# Mutating a nanobody against a Gordonia YlxR domain-containing protein

The target was a YlxR domain-containing protein from Gordonia, or possibly one domain of it: MALRTSTSPVRTCIGCRRRDQASHLVRLVAVRGTDSAAEVAIDERGRLPGRGAWLHRSDDCLSLAVRRNAFGTALRDRGVAVRPQDLAENLGVIKSEGSAGSQDR

The binder was a nanobody (VHH) with this starting sequence: EVQLVESGGGLVQPGGSLTLSCAASGFDFDGPSMAWYRQAPGKKRELVAGINLLLFPRYMDSVKGRFTISRDNAKNSVYLQMNSLRAEDTAVYYCARPRRGNYGDPGGADSWGQGTLVTVSS

Residues are numbered sequentially along each chain, not by an antibody scheme. Nothing was measured experimentally, so all structures and binding effects are computational predictions.

The site centred on a target helix carrying acidic D59 and D60, followed by S63, L64, V66 and R67. The nanobody's CDR1 made polar contacts with this helix, CDR2 lay along its side, and CDR3 met its acidic end and the residues just before it. CDR2 also reached target P84 and Q85 in another helical stretch, and I94 in a loop. Each step made one mutation in the best design so far.

Step 1. L to I at position 53, in CDR2, was favored by the calculation and was carried forward. Both side chains rested against target S63, L64 and R67, although the binder's pose shifted. Isoleucine branches closer to the backbone and may have fitted this surface better, but the unchanged partners left the reason open.

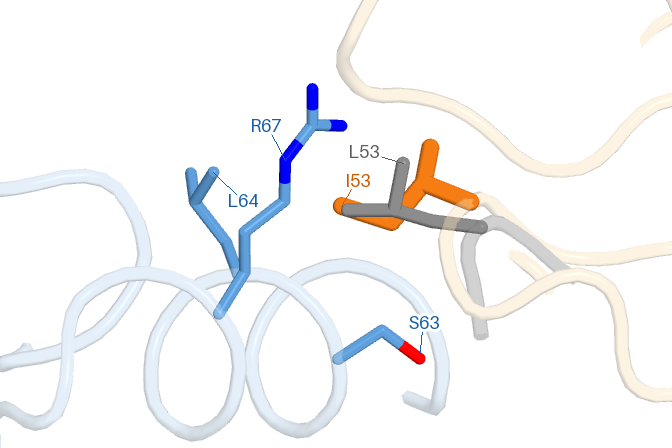
L to I at position 53, with the old side chain in gray, the new one in orange and target S63, L64 and R67 in blue. Dashes in these pictures mark polar contacts in a single prediction; the text counts only contacts that most of the models share.

Step 2. The calculation disfavored D to N at position 30, in CDR1, so aspartate stayed. Binder D30 had formed a salt bridge with target R67, which neutral asparagine cannot do. The lost charge may have mattered in this design, but the variant had no reliable pose in which to check.

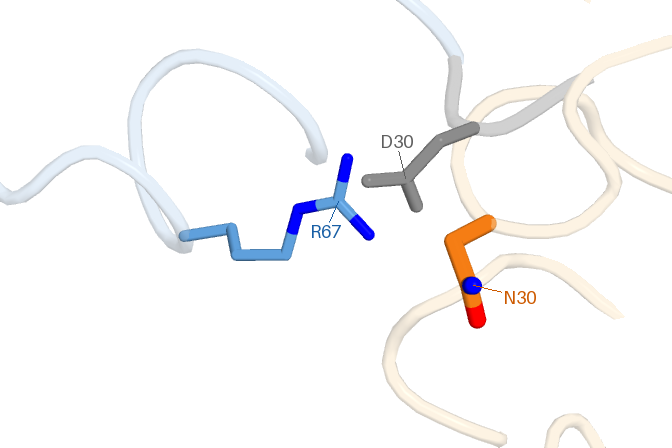
D to N at position 30, beside target R67.

Step 3. S to R at position 33, in CDR1, was strongly disfavored and was dropped. Binder S33 had hydrogen-bonded to target D60 through both backbone and side chain, whereas the variant could not be placed with confidence. Arginine can pair with aspartate, but it was probably too long for a partner already within serine's reach.

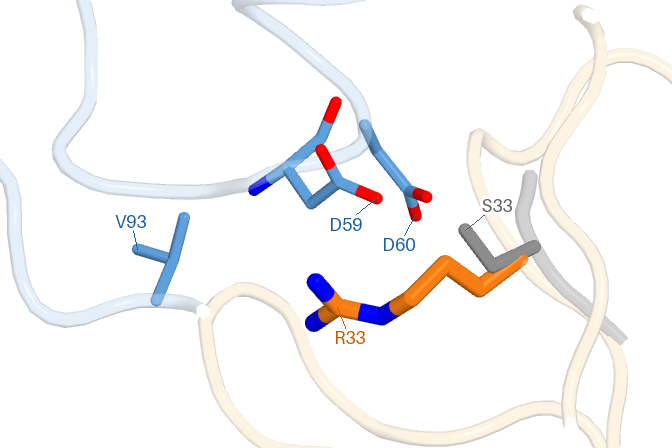
S to R at position 33, laid onto the earlier pose, with target D59, D60 and V93.

Step 4. L to V at position 54, in CDR2, was strongly disfavored, and leucine was retained. It had lain against target S63, V66 and R67. No dependable pose emerged with valine, which is also hydrophobic but one carbon shorter and may have been unable to span that patch.

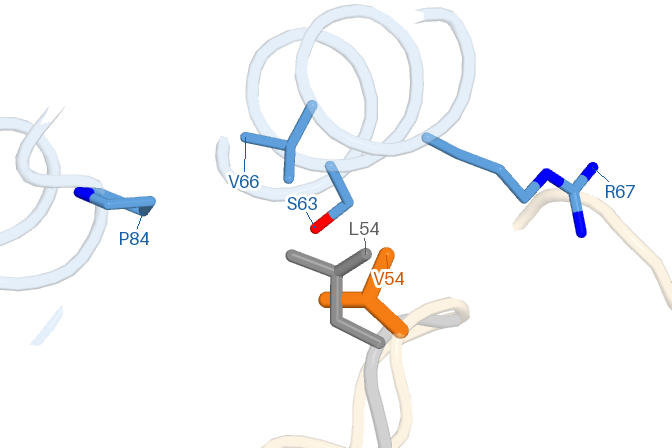
L to V at position 54, with target S63, V66, R67 and P84.

Step 5. The calculation strongly disfavored I to E at position 53, so isoleucine remained. It had covered target S63, L64 and R67, while the variant's placement was uncertain. Despite the nearby arginine, this surface seemed to call for nonpolar packing, and partly burying a carboxylate would carry a cost in lost hydration.

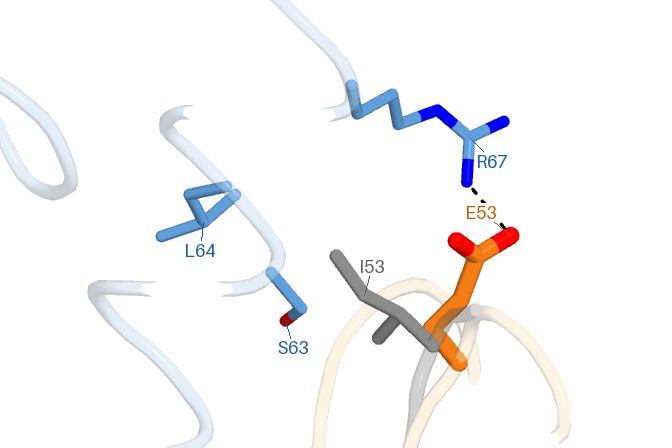
I to E at position 53, with target S63, L64 and R67.

Step 6. Y to T at position 103, in CDR3, was strongly favored and joined I53 in the best design so far. The tyrosine, hydrogen-bonded to target D59 at the start, by now only grazed it. Threonine instead made a backbone-to-backbone hydrogen bond with target V93. Binder R100 also gained packing against target S58 and a backbone bond with D60, and binder N102 bonded to the backbone of target D59. The smaller residue probably let the whole loop settle closer.

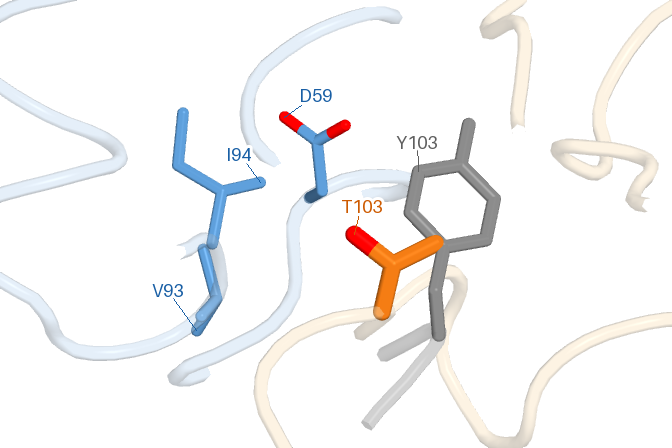
Y to T at position 103, with target D59, V93 and I94.

Step 7. I to W at position 53 was strongly disfavored and was set aside. Isoleucine's fit against target S63, L64 and R67 gave way to an unreliable pose, perhaps because the indole ring was too bulky. Together with leucine and glutamate, this suggested a preference for a compact, nonpolar side chain of a particular shape.

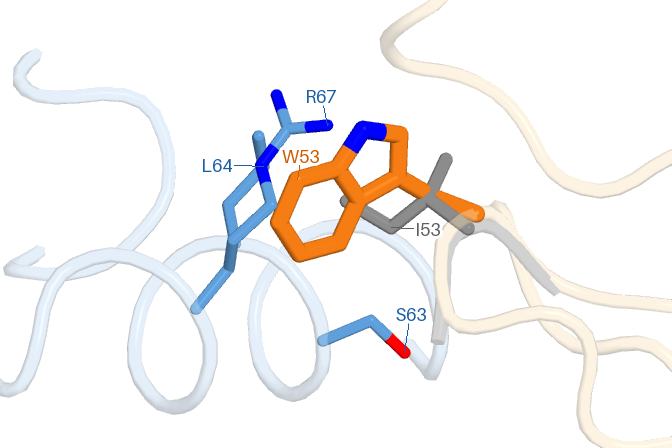
I to W at position 53, laid onto the earlier pose, with target S63, L64 and R67.

Step 8. P to G at position 32, in CDR1, was neither favored nor disfavored, and proline was kept. Both residues only brushed target D60. Elsewhere, binder D30 lost its salt bridge with target R67, and binder N52 its hydrogen bond to target S63, suggesting that neither contact was essential in this design.

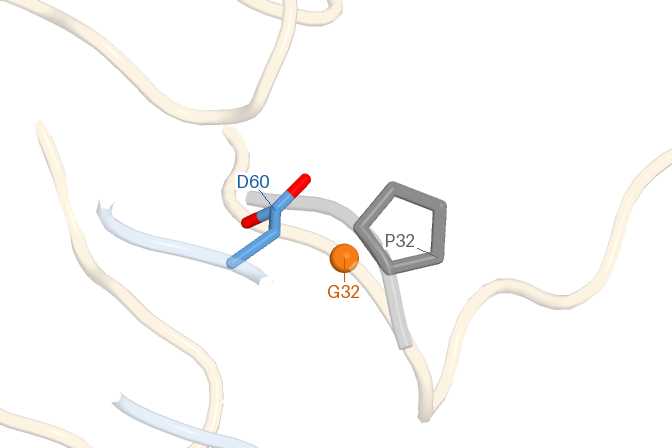
P to G at position 32, near target D60.

Step 9. S to R at position 33, now in the design carrying T103, was again strongly disfavored and discarded. Serine had still held target D60 through backbone and side chain, and arginine again gave no trustworthy pose. The change in CDR3 had apparently made no room for a long residue here.

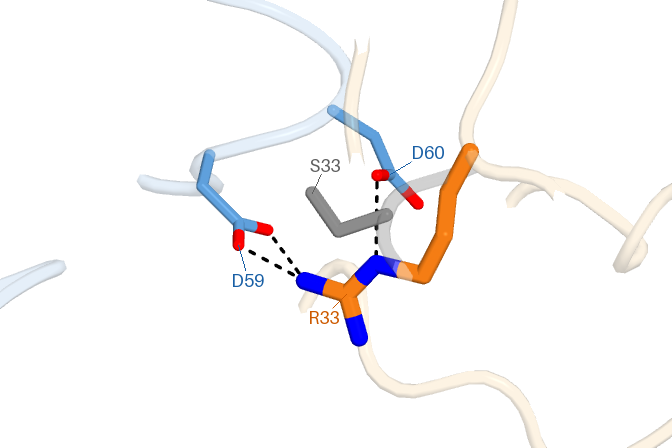
S to R at position 33, with target D59 and D60.

Step 10. D to N at position 30, also repeated with T103 present, made little difference to the calculation and was not adopted. Asparagine lost the salt bridge with target R67 but kept a backbone hydrogen bond to it, one that D30 had lacked at step 2. That bond, or the better-seated CDR3, may have made the charge dispensable. A mutation's effect can depend on the rest of the design.

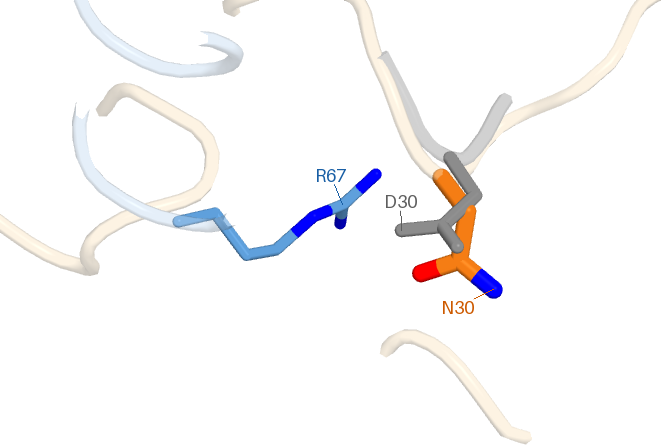
D to N at position 30, with target R67.

Step 11. The calculation strongly disfavored R to P at position 100, in CDR3, so arginine stayed. Binder R100 had leaned on target S58 and used its backbone to hydrogen-bond with S58, D59 and D60. The variant could not be positioned reliably. Proline lacks an amide hydrogen and restricts the backbone, and either feature could have added to the cost of losing arginine's side chain.

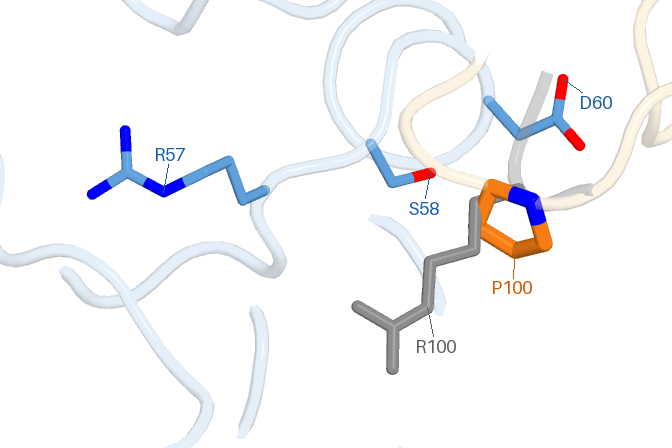
R to P at position 100, laid onto the earlier pose, with target R57, S58 and D60.

Step 12. R to A at position 100 was strongly disfavored and was not kept. Alanine had no lasting contact with the target, although its backbone could in principle have made arginine's bonds. Binder N102 also lost its bonds to the backbone of target R57 and D59, and binder D30 its backbone bond to target R67. Proline's unusual backbone was therefore unlikely to be the whole explanation at this position: arginine's side chain probably helped hold the loop in place.

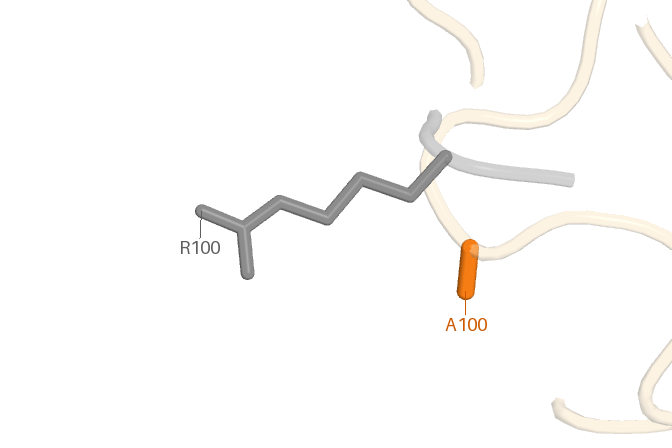
R to A at position 100, with the old binder laid onto the new pose.

Step 13. G to L at position 101, in CDR3, was strongly disfavored, leaving glycine in place. Its backbone had hydrogen-bonded to target D60, and no convincing pose was found with leucine. A large side chain may have crowded the spot where the loop met the helix.

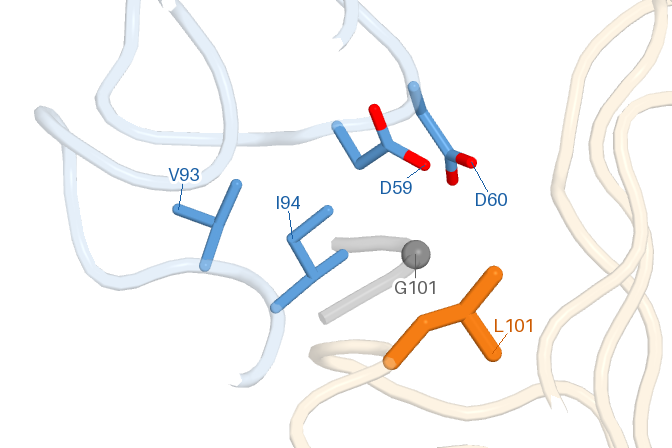
G to L at position 101, laid onto the earlier pose, with target D59, D60, V93 and I94.

Step 14. The calculation strongly disfavored G to M at position 104, in CDR3, and the mutation was dropped. Glycine's backbone bond with target V93 was replaced by methionine packing against I94, and the pose moved. Binder R58 gained a salt bridge with target D59, but binder R100 lost its hold on target S58 and its backbone bond with D59. The new contacts apparently did not repay the disturbance to CDR3.

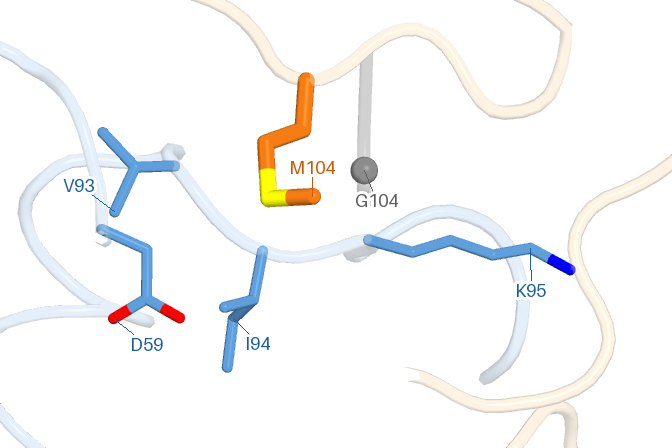
G to M at position 104, with target D59, V93, I94 and K95.

Step 15. G to S at position 101 was strongly disfavored, so glycine again remained. In place of the backbone bond to target D60, serine only skimmed S58, D59 and D60. Binder N52 gained packing against target D59, but binder R100 lost the same contacts as in step 14. With both serine and leucine disfavored, the position seemed to need glycine's minimal size or its backbone freedom.

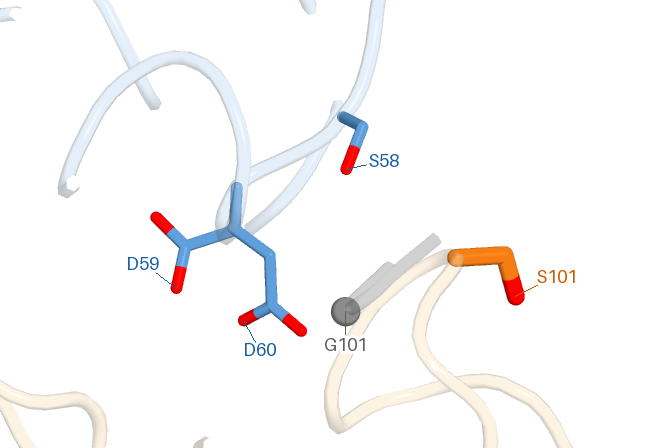
G to S at position 101, with target S58, D59 and D60.

Step 16. R to K at position 58, in CDR2, was strongly disfavored by the calculation, and arginine was retained. Lysine preserved both the positive charge and the contact with target I94. Farther away, binder D30 lost its backbone bond to target R67, binder L54 its packing against that residue, and binder R100 its packing against target S58. The local contacts did not explain so large an effect.

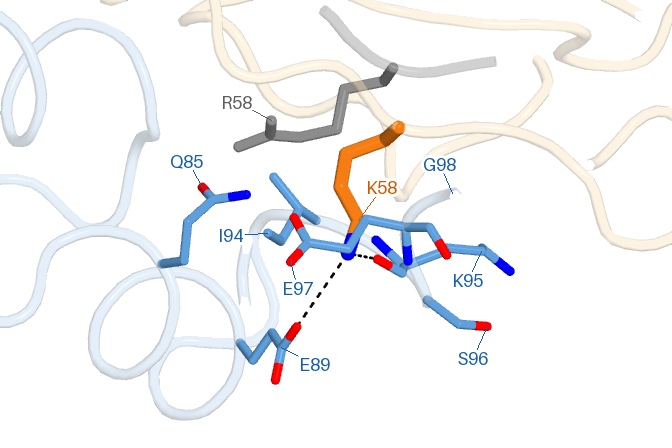
R to K at position 58, with target Q85, E89, I94 and E97 among the residues drawn.

The best design overall came from step 6 and combined L to I at position 53 with Y to T at position 103: EVQLVESGGGLVQPGGSLTLSCAASGFDFDGPSMAWYRQAPGKKRELVAGINILLFPRYMDSVKGRFTISRDNAKNSVYLQMNSLRAEDTAVYYCARPRRGNTGDPGGADSWGQGTLVTVSS

The calculation strongly favored it over the starting design, and its interface was predicted with moderate confidence.

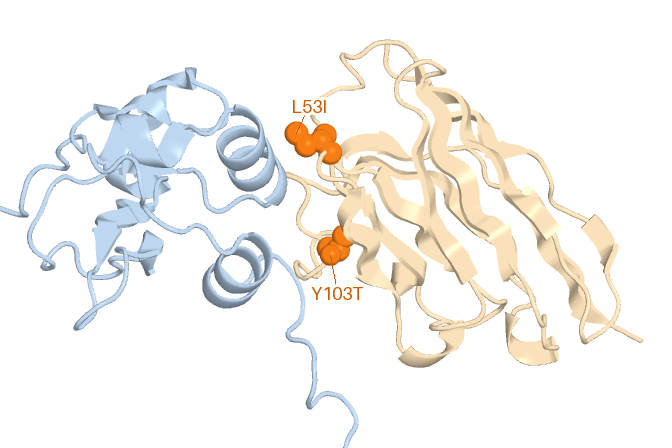
The final complex, with the target in pale blue, the binder in pale orange and the mutated side chains I53 and T103 as orange spheres.

Along the target helix from S63 to R67, the predictions favored medium-sized aliphatic side chains: isoleucine at binder position 53 and leucine at 54. Charge or bulk at 53 and a shorter chain at 54 were disfavored. At target D60 they favored the binder's small hydrogen-bonding S33 over arginine, despite the attraction of opposite charges. Beside target I94 they preferred arginine to lysine at binder position 58. Aspartate was the safer choice at binder position 30, although its charge mattered little once T103 was present.

At target R57 to D60 and V93, the predictions favored a close-lying CDR3 held largely by hydrogen bonds involving the backbone. That meant arginine at binder position 100, glycine at 101 and 104, and threonine rather than tyrosine at 103. The mutations to avoid there, according to the calculation, were those that removed the long side chain at 100 or added one at either glycine.